Changes to a nanobody against Enterobacterales ORF5

The target is ORF5 from Enterobacterales, possibly just one domain of it: MACIDPTQLNKLRNLLDELSDTQATNAIYFSWGNTHQQIADMRNVTPVSVRKSLEEARKKMGLNSLDSLRSVVTTRVQVHIWLACSQLSMSCLQNQ

The starting nanobody, numbered sequentially along its chain: EVQLVESGGGLVQAGGSLRLSCVASGITFGDNPLAWYRQPPGNERDWVATIDGGKTTYADSVKGRFTVSRDNAKNTLYLQMNSLEPEDTATYYCWDHIFRIWGQGTLVTVSS

Backbone model:
Amino acid sequence: MACIDPTQLNKLRNLLDELSDTQATNAIYFSWGNTHQQIADMRNVTPVSVRKSLEEARKKMGLNSLDSLRSVVTTRVQVHIWLACSQLSMSCLQNQ
Amino acid sequence: EVQLVESGGGLVQAGGSLRLSCVASGITFGDNPLAWYRQPPGNERDWVATIDGGKTTYADSVKGRFTVSRDNAKNTLYLQMNSLEPEDTATYYCWDHIFRIWGQGTLVTVSS
């Protein structure tokens, strides 16, 4: 199970600024395919608290299921990484 | 470059109806989860309705009166508002959950 540097996790959480830091962290780990138990173990909390946090995140975002939450988080992160990579490529070309 | 533009707002009498539109340019809505929010004068922005994969969800305050829909051929999100009340007075905003973008808003004023 991979650990991510807290500074890098902050950058991902900025894409989920509707959510509290805890909710965003749980939602990001959930989008990576972790179960509630795996997230609980990684964060040293209970699986019940993880599920409650994910349900609160789902409700805050107005989504109809945890599967929709996983999909939105995954897709949002992927789209914004792609946009950032495209901007970096354009910068490199323009500086040459 | 990427824009959401809301329209259809205006002044309406209580009990009346309005239909809001939000047109996207520079992106295609596709199946992205979309939402309407509203900001009453002097207050925070509140969630109104979401459409996600053909399923709709509504805030309790608007259930049975408002209907959200989308027309992907026109790249447009709609909000049908019926039985309007003065507390529905707000600027209404369109939101795309994937691109994280807001429109500029359209003002709805409901007079008694």
């Amino acid at each position: 199970m991979a650990c991510i540097d807290p500074t890098q996790l902050n950058k991902l959480r900025n894409l989920l600024d509707e959510l509290s830091d805890t909710q965003a962290t749980n939602a990001i780990y959930f989008s990576w395919g972790n179960t509630h138990q795996q997230i609980a173990d990684m964060r040293n909390v209970t699986p019940v608290s993880v599920r409650k946090s994910l349900e609160e995140a789902r409700k805050k975002m107005g989504l109809n299921s945890l599967d929709s939450l996983r999909s939105v988080v995954t897709t949002r992160v992927q789209v914004h990484i792609w946009l950032a990579c495209s901007q970096l490529s354009m910068s490199c070309l323009q500086n040459q | 470059e990427v824009q959401l533009v809301e329209s259809g707002g205006g002044l309406v009498q209580a009990g009346g109806s309005l239909r809001l539109s939000c047109v996207a340019s520079g992106i295609t809505f596709g199946d992205n989860p979309l939402a309407w929010y509203r900001q009453p004068p002097g207050n925070e922005r509140d969630w109104v309705a979401t459409i996600d994969g053909g399923k709709t969800t509504y805030a309790d305050s608007v259930k049975g009166r408002f209907t959200v829909s989308r027309d992907n051929a026109k790249n447009t999100l709609y909000l049908q508002m019926n039985s309007l009340e003065p507390e529905d007075t707000a600027t209404y905003y369109c939101w795309d959950h994937i691109f994280r973008i807001w429109g500029q808003g359209t003002l709805v004023t409901v007079s008694s």

All structures and binding changes here are computed predictions, not experimental observations.

1. The first mutant changed aspartate 52 to glycine in CDR2 and isoleucine 98 to proline in CDR3. Asp52 had hydrogen-bonded to target Ser68, while Ile98 lay against target Thr75 and Val79 and made a backbone hydrogen bond to His80. The mutant was predicted to bind worse than the starting design, which remained the incumbent. No reliable placement emerged. Proline lacks a backbone NH and may have distorted the loop.

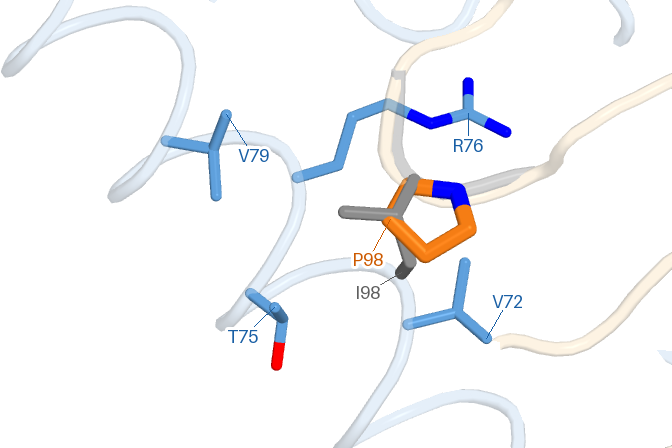
Isoleucine 98 to proline, overlaid on the earlier pose near target Thr75 and Val79, with the old side chain gray, the new one orange and target residues blue. These views use one predicted model apiece and draw its polar contacts as dashes; the description keeps to bonds found in a majority of the models.

2. Next came histidine 97 to leucine with isoleucine 98 to valine, both in CDR3. His97 had hydrogen-bonded to the target's Met61 backbone and Arg76, and touched Met61 and Val72. The predicted interaction was weakened, and the binding geometry was uncertain. Leucine's side chain cannot hydrogen-bond, and valine offers less surface to target Thr75 and Val79, so either could have contributed.

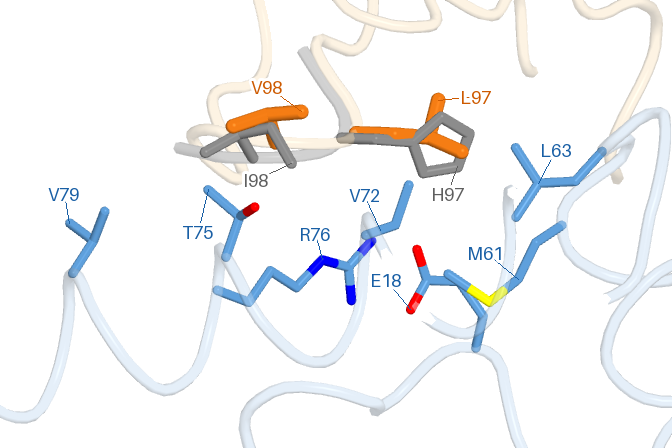
Histidine 97 to leucine and isoleucine 98 to valine, near target Met61, Val72 and Val79.

3. The same two contact residues were changed again, histidine 97 to aspartate and isoleucine 98 to glutamine. Predicted binding verdict: worsened. There was no dependable pose, but putting a charge and an amide beside the target's Met61, Val72 and Val79 plausibly cost hydrophobic contact.

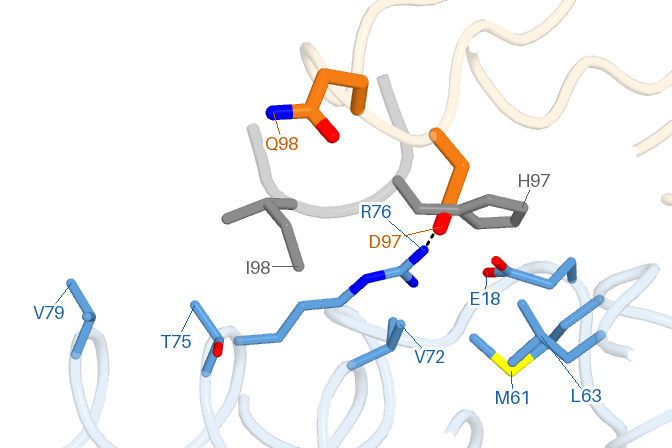
Histidine 97 to aspartate and isoleucine 98 to glutamine, near target Met61, Arg76 and Val79.

4. Further along CDR3, phenylalanine 99 went to methionine and arginine 100 to alanine. Phe99 had rested on target Val79. Arg100 had contacted the target's Asn14 and Leu15 and formed a salt bridge with Asp17, but also pressed against the like-charged Arg76. This mutant was predicted to bind better and became the incumbent. Met99 made a backbone hydrogen bond to target His80, and Ala100 sat against Arg76. Binder Tyr37, Thr57 and Trp95 gained hydrogen bonds to the target's Lys60 backbone, Gly62 backbone and Glu18 respectively, while Pro33's contact faded and Asp52 lost its bond. Relieving the charge repulsion may have let the nanobody resettle, though the two changes were never separated.

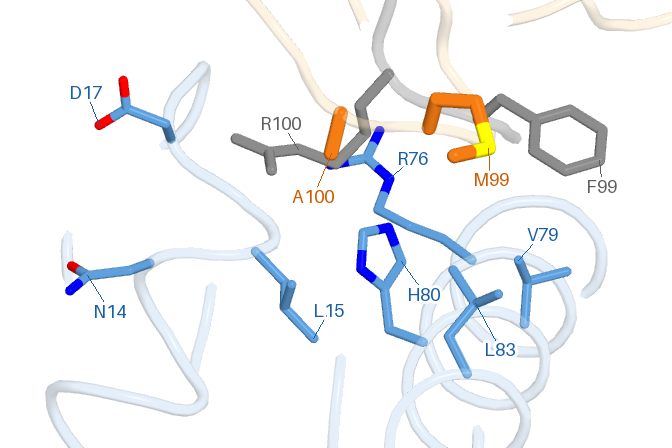
Arginine 100 to alanine and phenylalanine 99 to methionine, near target Asp17, Arg76 and His80.

5. This mutant combined proline 33 to leucine, in CDR1, with alanine 100 to aspartate. Pro33 had only grazed target Val72, and Ala100 had touched Arg76. The modelled interaction was greatly weakened, with no trustworthy pose. An acid might seem suited to target Arg76, but Asp17 and Glu18 were also nearby and may have repelled it.

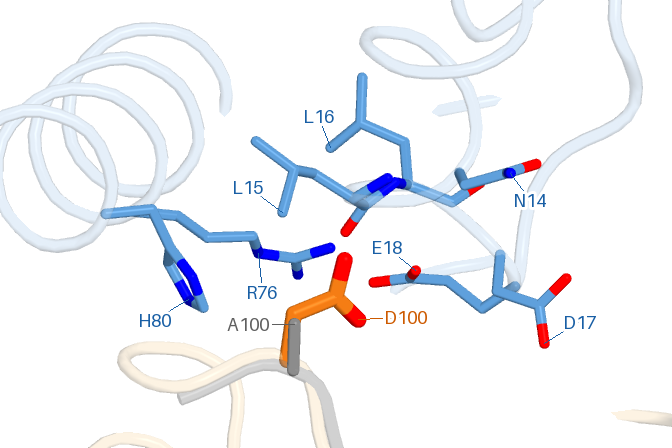
Alanine 100 to aspartate, overlaid on the earlier pose near target Asp17, Glu18 and Arg76.

6. Isoleucine 98 to phenylalanine was paired with alanine 100 to glutamate, replacing the residues that met target Thr75, Val79 and Arg76. Computed binding verdict: much worsened. The mutant could not be placed reliably. Both side chains grew, so crowding against the target helix was possible, as was repulsion from its nearby acids.

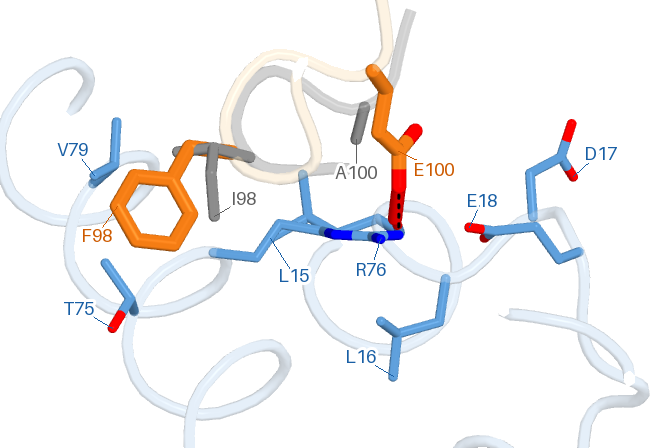
Isoleucine 98 to phenylalanine and alanine 100 to glutamate, near target Asp17, Arg76 and Val79.

7. Here proline 33, at the fringe of target Val72, went to alanine, and histidine 97, bonded to target Met61 and Arg76, went to lysine. The mutant was predicted to be a far worse binder than the incumbent. Its position was unresolved, but lysine would have brought a positive charge close to Arg76.

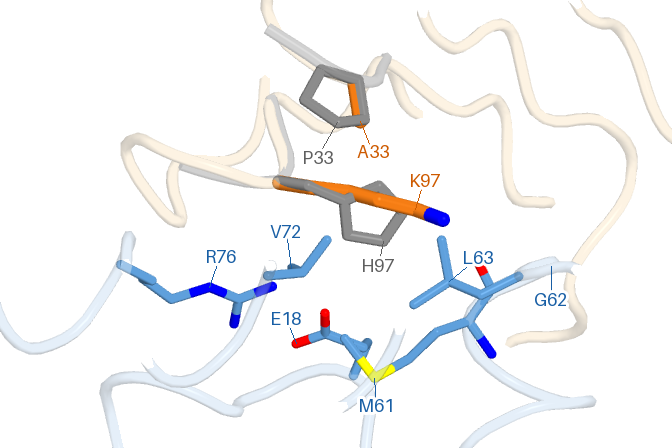
Histidine 97 to lysine and proline 33 to alanine, overlaid on the earlier pose near target Met61, Val72 and Arg76.

8. Proline 33 to aspartate came with threonine 50 to glutamine in CDR2. Pro33 had brushed target Val72, and Thr50 had hydrogen-bonded to the target's Gly62 backbone. The predicted interaction was sharply weakened. With no firm pose, the cause stayed open, although an acid would be a poor neighbour for valine and the longer glutamine may have missed Gly62.

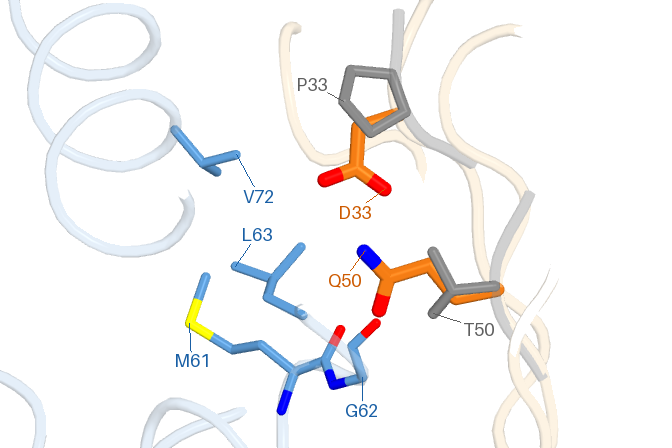
Threonine 50 to glutamine and proline 33 to aspartate, overlaid on the earlier pose near target Gly62 and Val72.

9. Threonine 50 to arginine and histidine 97 to arginine replaced the residues bonded to the target backbone at Gly62 and Met61. Predicted binding verdict: far worse. No convincing arrangement was found. As with lysine, a positive charge at binder position 97 may have been repelled by target Arg76.

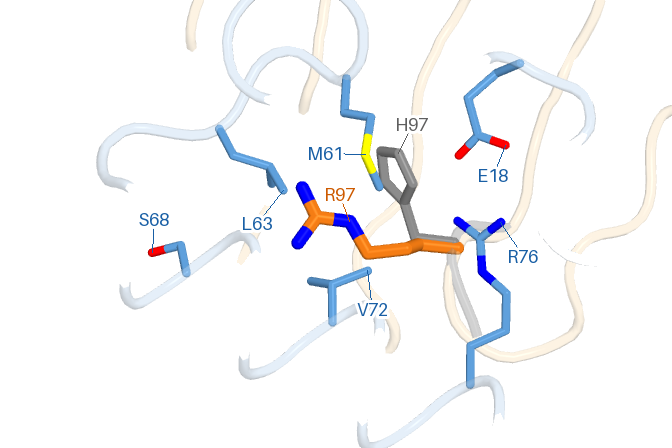
Histidine 97 to arginine, overlaid on the earlier pose near target Met61, Val72 and Arg76.

10. Methionine 99, whose backbone bonded to target His80, went to leucine, and alanine 100, against target Arg76, went to tyrosine. This mutant was expected to bind much worse than the incumbent, and it had no well-defined pose. The tyrosine ring may have been too bulky for the spot alanine occupied, though leucine could have shared the blame.

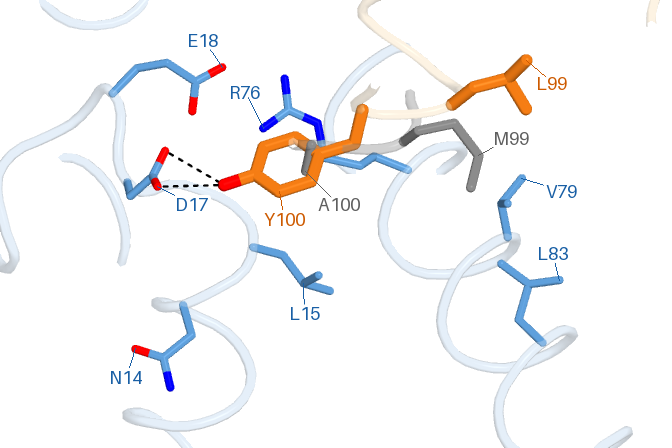
Alanine 100 to tyrosine and methionine 99 to leucine, near target Leu15, Arg76 and Val79.

11. Asparagine 32 to tyrosine changed a CDR1 residue with no stable target contact, while histidine 97 to lysine again replaced the partner of target Met61 and Arg76. The computed interaction was greatly weakened, and the placement was unclear. Lysine had now fared badly alongside two different changes, making it the likelier culprit.

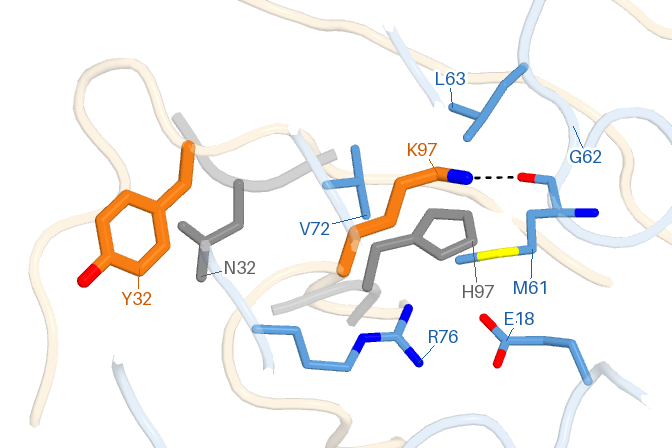
Histidine 97 to lysine and asparagine 32 to tyrosine, near target Met61, Val72 and Arg76.

12. Threonine 50 to arginine returned, this time with tryptophan 95 to alanine in CDR3. Thr50 had bonded to target Gly62, and Trp95 had both leaned on and hydrogen-bonded to target Glu18. Predicted binding verdict: about steady, so the incumbent stayed. Arg50 lay against target Leu63, while Ala95 made no lasting contact. Binder Arg45 gained a salt bridge to target Asp17 and Ala100 reached Leu15, perhaps offsetting His97's loss of its Val72 contact and two hydrogen bonds. Arg50 was thus tolerable in this setting, pointing suspicion at Arg97 in mutant 9.

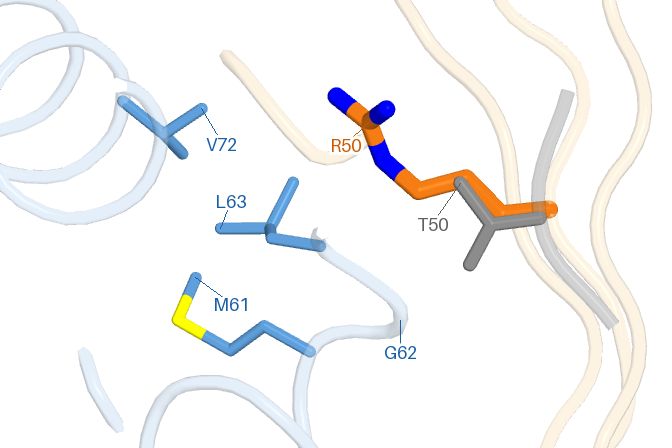
Threonine 50 to arginine, near target Gly62 and Leu63.

13. Threonine 57 to leucine, in CDR2, was combined with histidine 97 to tyrosine. Thr57 had bonded to the target's Gly62 backbone, and His97 had engaged target Met61, Val72 and Arg76. The mutant was predicted to be a better binder and became the incumbent. Leu57 settled against target Leu63 and Asn64. Tyr97 gave up one hydrogen bond to Arg76 but kept the other contacts and added Leu63. Covering that hydrophobic target residue with two side chains probably outweighed the lost bonds.

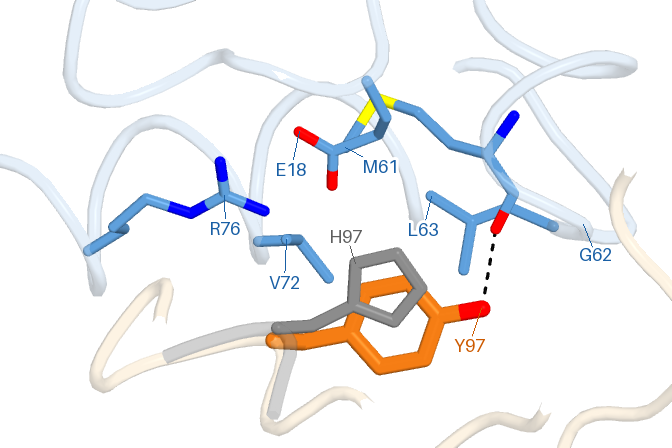
Histidine 97 to tyrosine, near target Met61, Leu63, Val72 and Arg76.

14. Tyrosine 97, which touched target Met61, Leu63 and Val72, went back to histidine, and isoleucine 98, on target Thr75 and Val79, went to valine. The modelled interaction was weakened. His97 regained its extra bond to Arg76 but did not reach Leu63, and Val98 kept the same partners with one carbon fewer. Reduced hydrophobic contact was the likely cost.

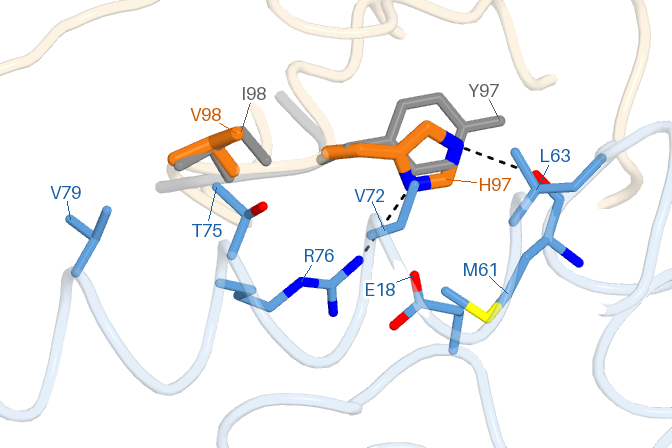
Tyrosine 97 to histidine and isoleucine 98 to valine, near target Leu63, Thr75 and Val79.

15. Threonine 50 to valine and leucine 57 to isoleucine altered the CDR2 residues facing target Gly62, Leu63 and Asn64. Computed binding verdict: much worsened, with no reliable pose. Valine resembles threonine in shape but lacks the hydroxyl for a bond to Gly62, and isoleucine branches closer to the backbone than leucine. Either difference could have mattered.

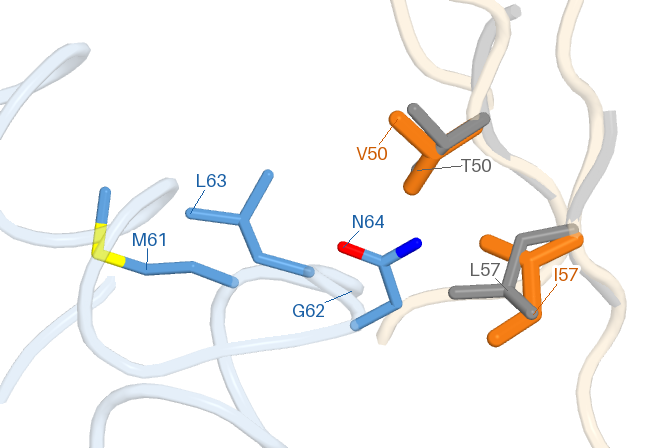
Leucine 57 to isoleucine and threonine 50 to valine, overlaid on the earlier pose near target Gly62, Leu63 and Asn64.

16. Tyrosine 97 to serine came with alanine 100 to methionine. The old residues had contacted target Met61, Leu63, Val72 and Arg76 between them. This mutant was predicted to bind far worse than the incumbent, and its docking was uncertain. Serine may have been too short to reach the target's Met61 backbone, and methionine too large beside Arg76.

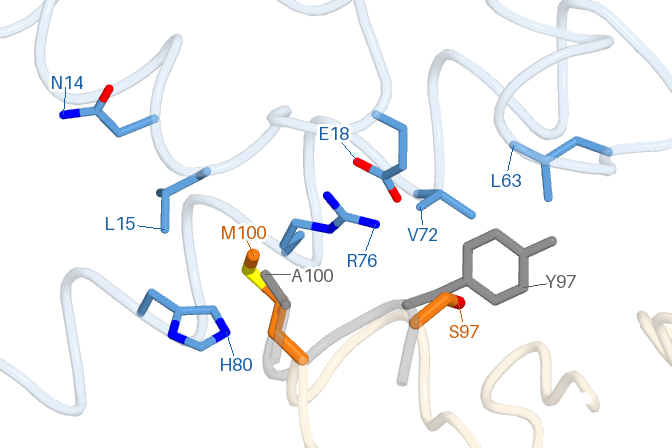
Tyrosine 97 to serine and alanine 100 to methionine, near target Leu63, Val72 and Arg76.

17. Tryptophan 95, bonded to target Glu18, went to histidine, and tyrosine 97, against target Met61, Leu63 and Val72, went to glutamine. The predicted interaction was strengthened, making this the incumbent. His95 only skimmed target Glu18 and Arg76. Gln97 kept the hydrogen bonds to the Met61 backbone and Arg76 but lost the ring's packing, while binder Ile98 gained contact with target Val72. These contacts did not really explain the gain, and neither change was tested alone.

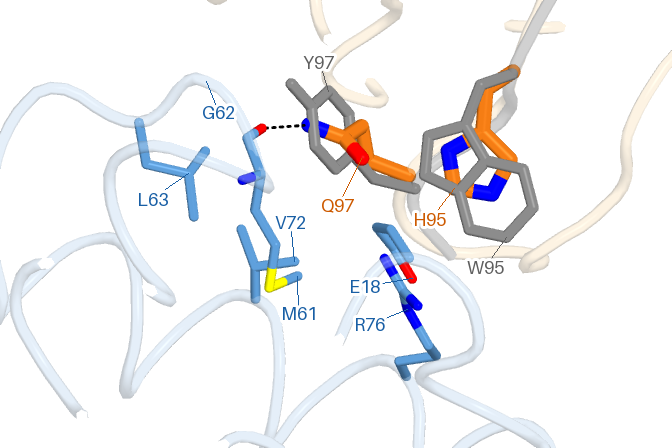
Tyrosine 97 to glutamine and tryptophan 95 to histidine, near target Glu18, Met61 and Arg76.

18. Threonine 50, bonded to target Gly62, went to isoleucine, and leucine 57, against target Leu63 and Asn64, went to phenylalanine. Predicted binding verdict: far worse. Ile50 made only glancing contact with target Met61 and Gly62, and Phe57 with Asn64. Binder Met99 picked up target Leu83, but Ile98 lost Val72. The larger side chains apparently gave up a hydrogen bond and a close fit for little in return.

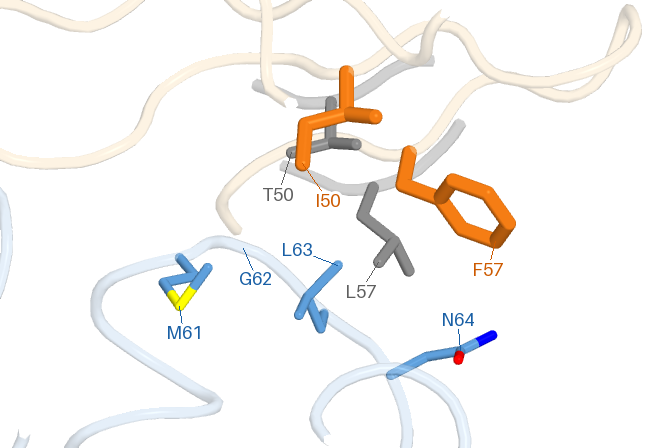
Leucine 57 to phenylalanine and threonine 50 to isoleucine, near target Gly62, Leu63 and Asn64.

The best design was mutant 17, carrying Leu57, His95, Gln97, Met99 and Ala100. It was predicted to bind far better than the start, with moderate confidence in its modelled interface.

Its sequence: EVQLVESGGGLVQAGGSLRLSCVASGITFGDNPLAWYRQPPGNERDWVATIDGGKTLYADSVKGRFTVSRDNAKNTLYLQMNSLEPEDTATYYCHDQIMAIWGQGTLVTVSS

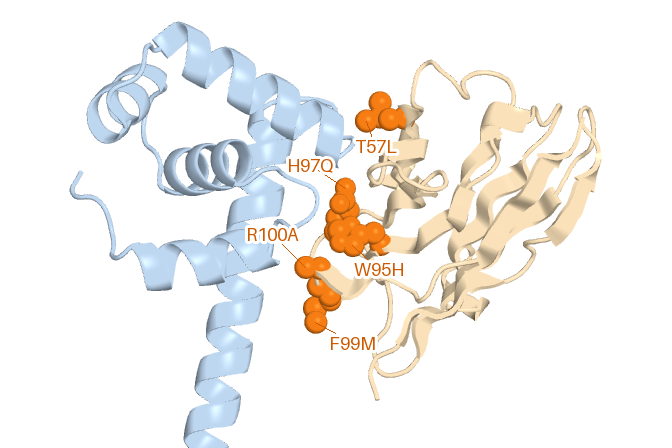
The final complex, with the target pale blue, the binder pale orange and the changed side chains as orange spheres.

The predictions favored a binder that gripped both the target's Lys60 to Asn64 stretch and its helix from Val72 to His80. On the first, binder Tyr37, Gln97 and Thr50 hydrogen-bonded to the backbone of Lys60, Met61 and Gly62 respectively, while Trp47 rested on Gly62 and Leu57 covered Leu63 and Asn64. On the helix, they favored isoleucine at binder position 98 against Val72 and Thr75, methionine at 99 by Val79 and His80, and a small alanine at 100 against Arg76. The binder's framework also met the target's acids, Tyr37 at Glu18 and Trp102 at Asp17.

Binder position 97 did best with an uncharged side chain long enough to hydrogen-bond to target Met61, while tryptophan at 95 was dispensable. The predictions argued against charge at 97, charge or bulk at 100, and hydrophobic replacements for Thr50. Because every mutant carried two changes, these single-position preferences remain inferences.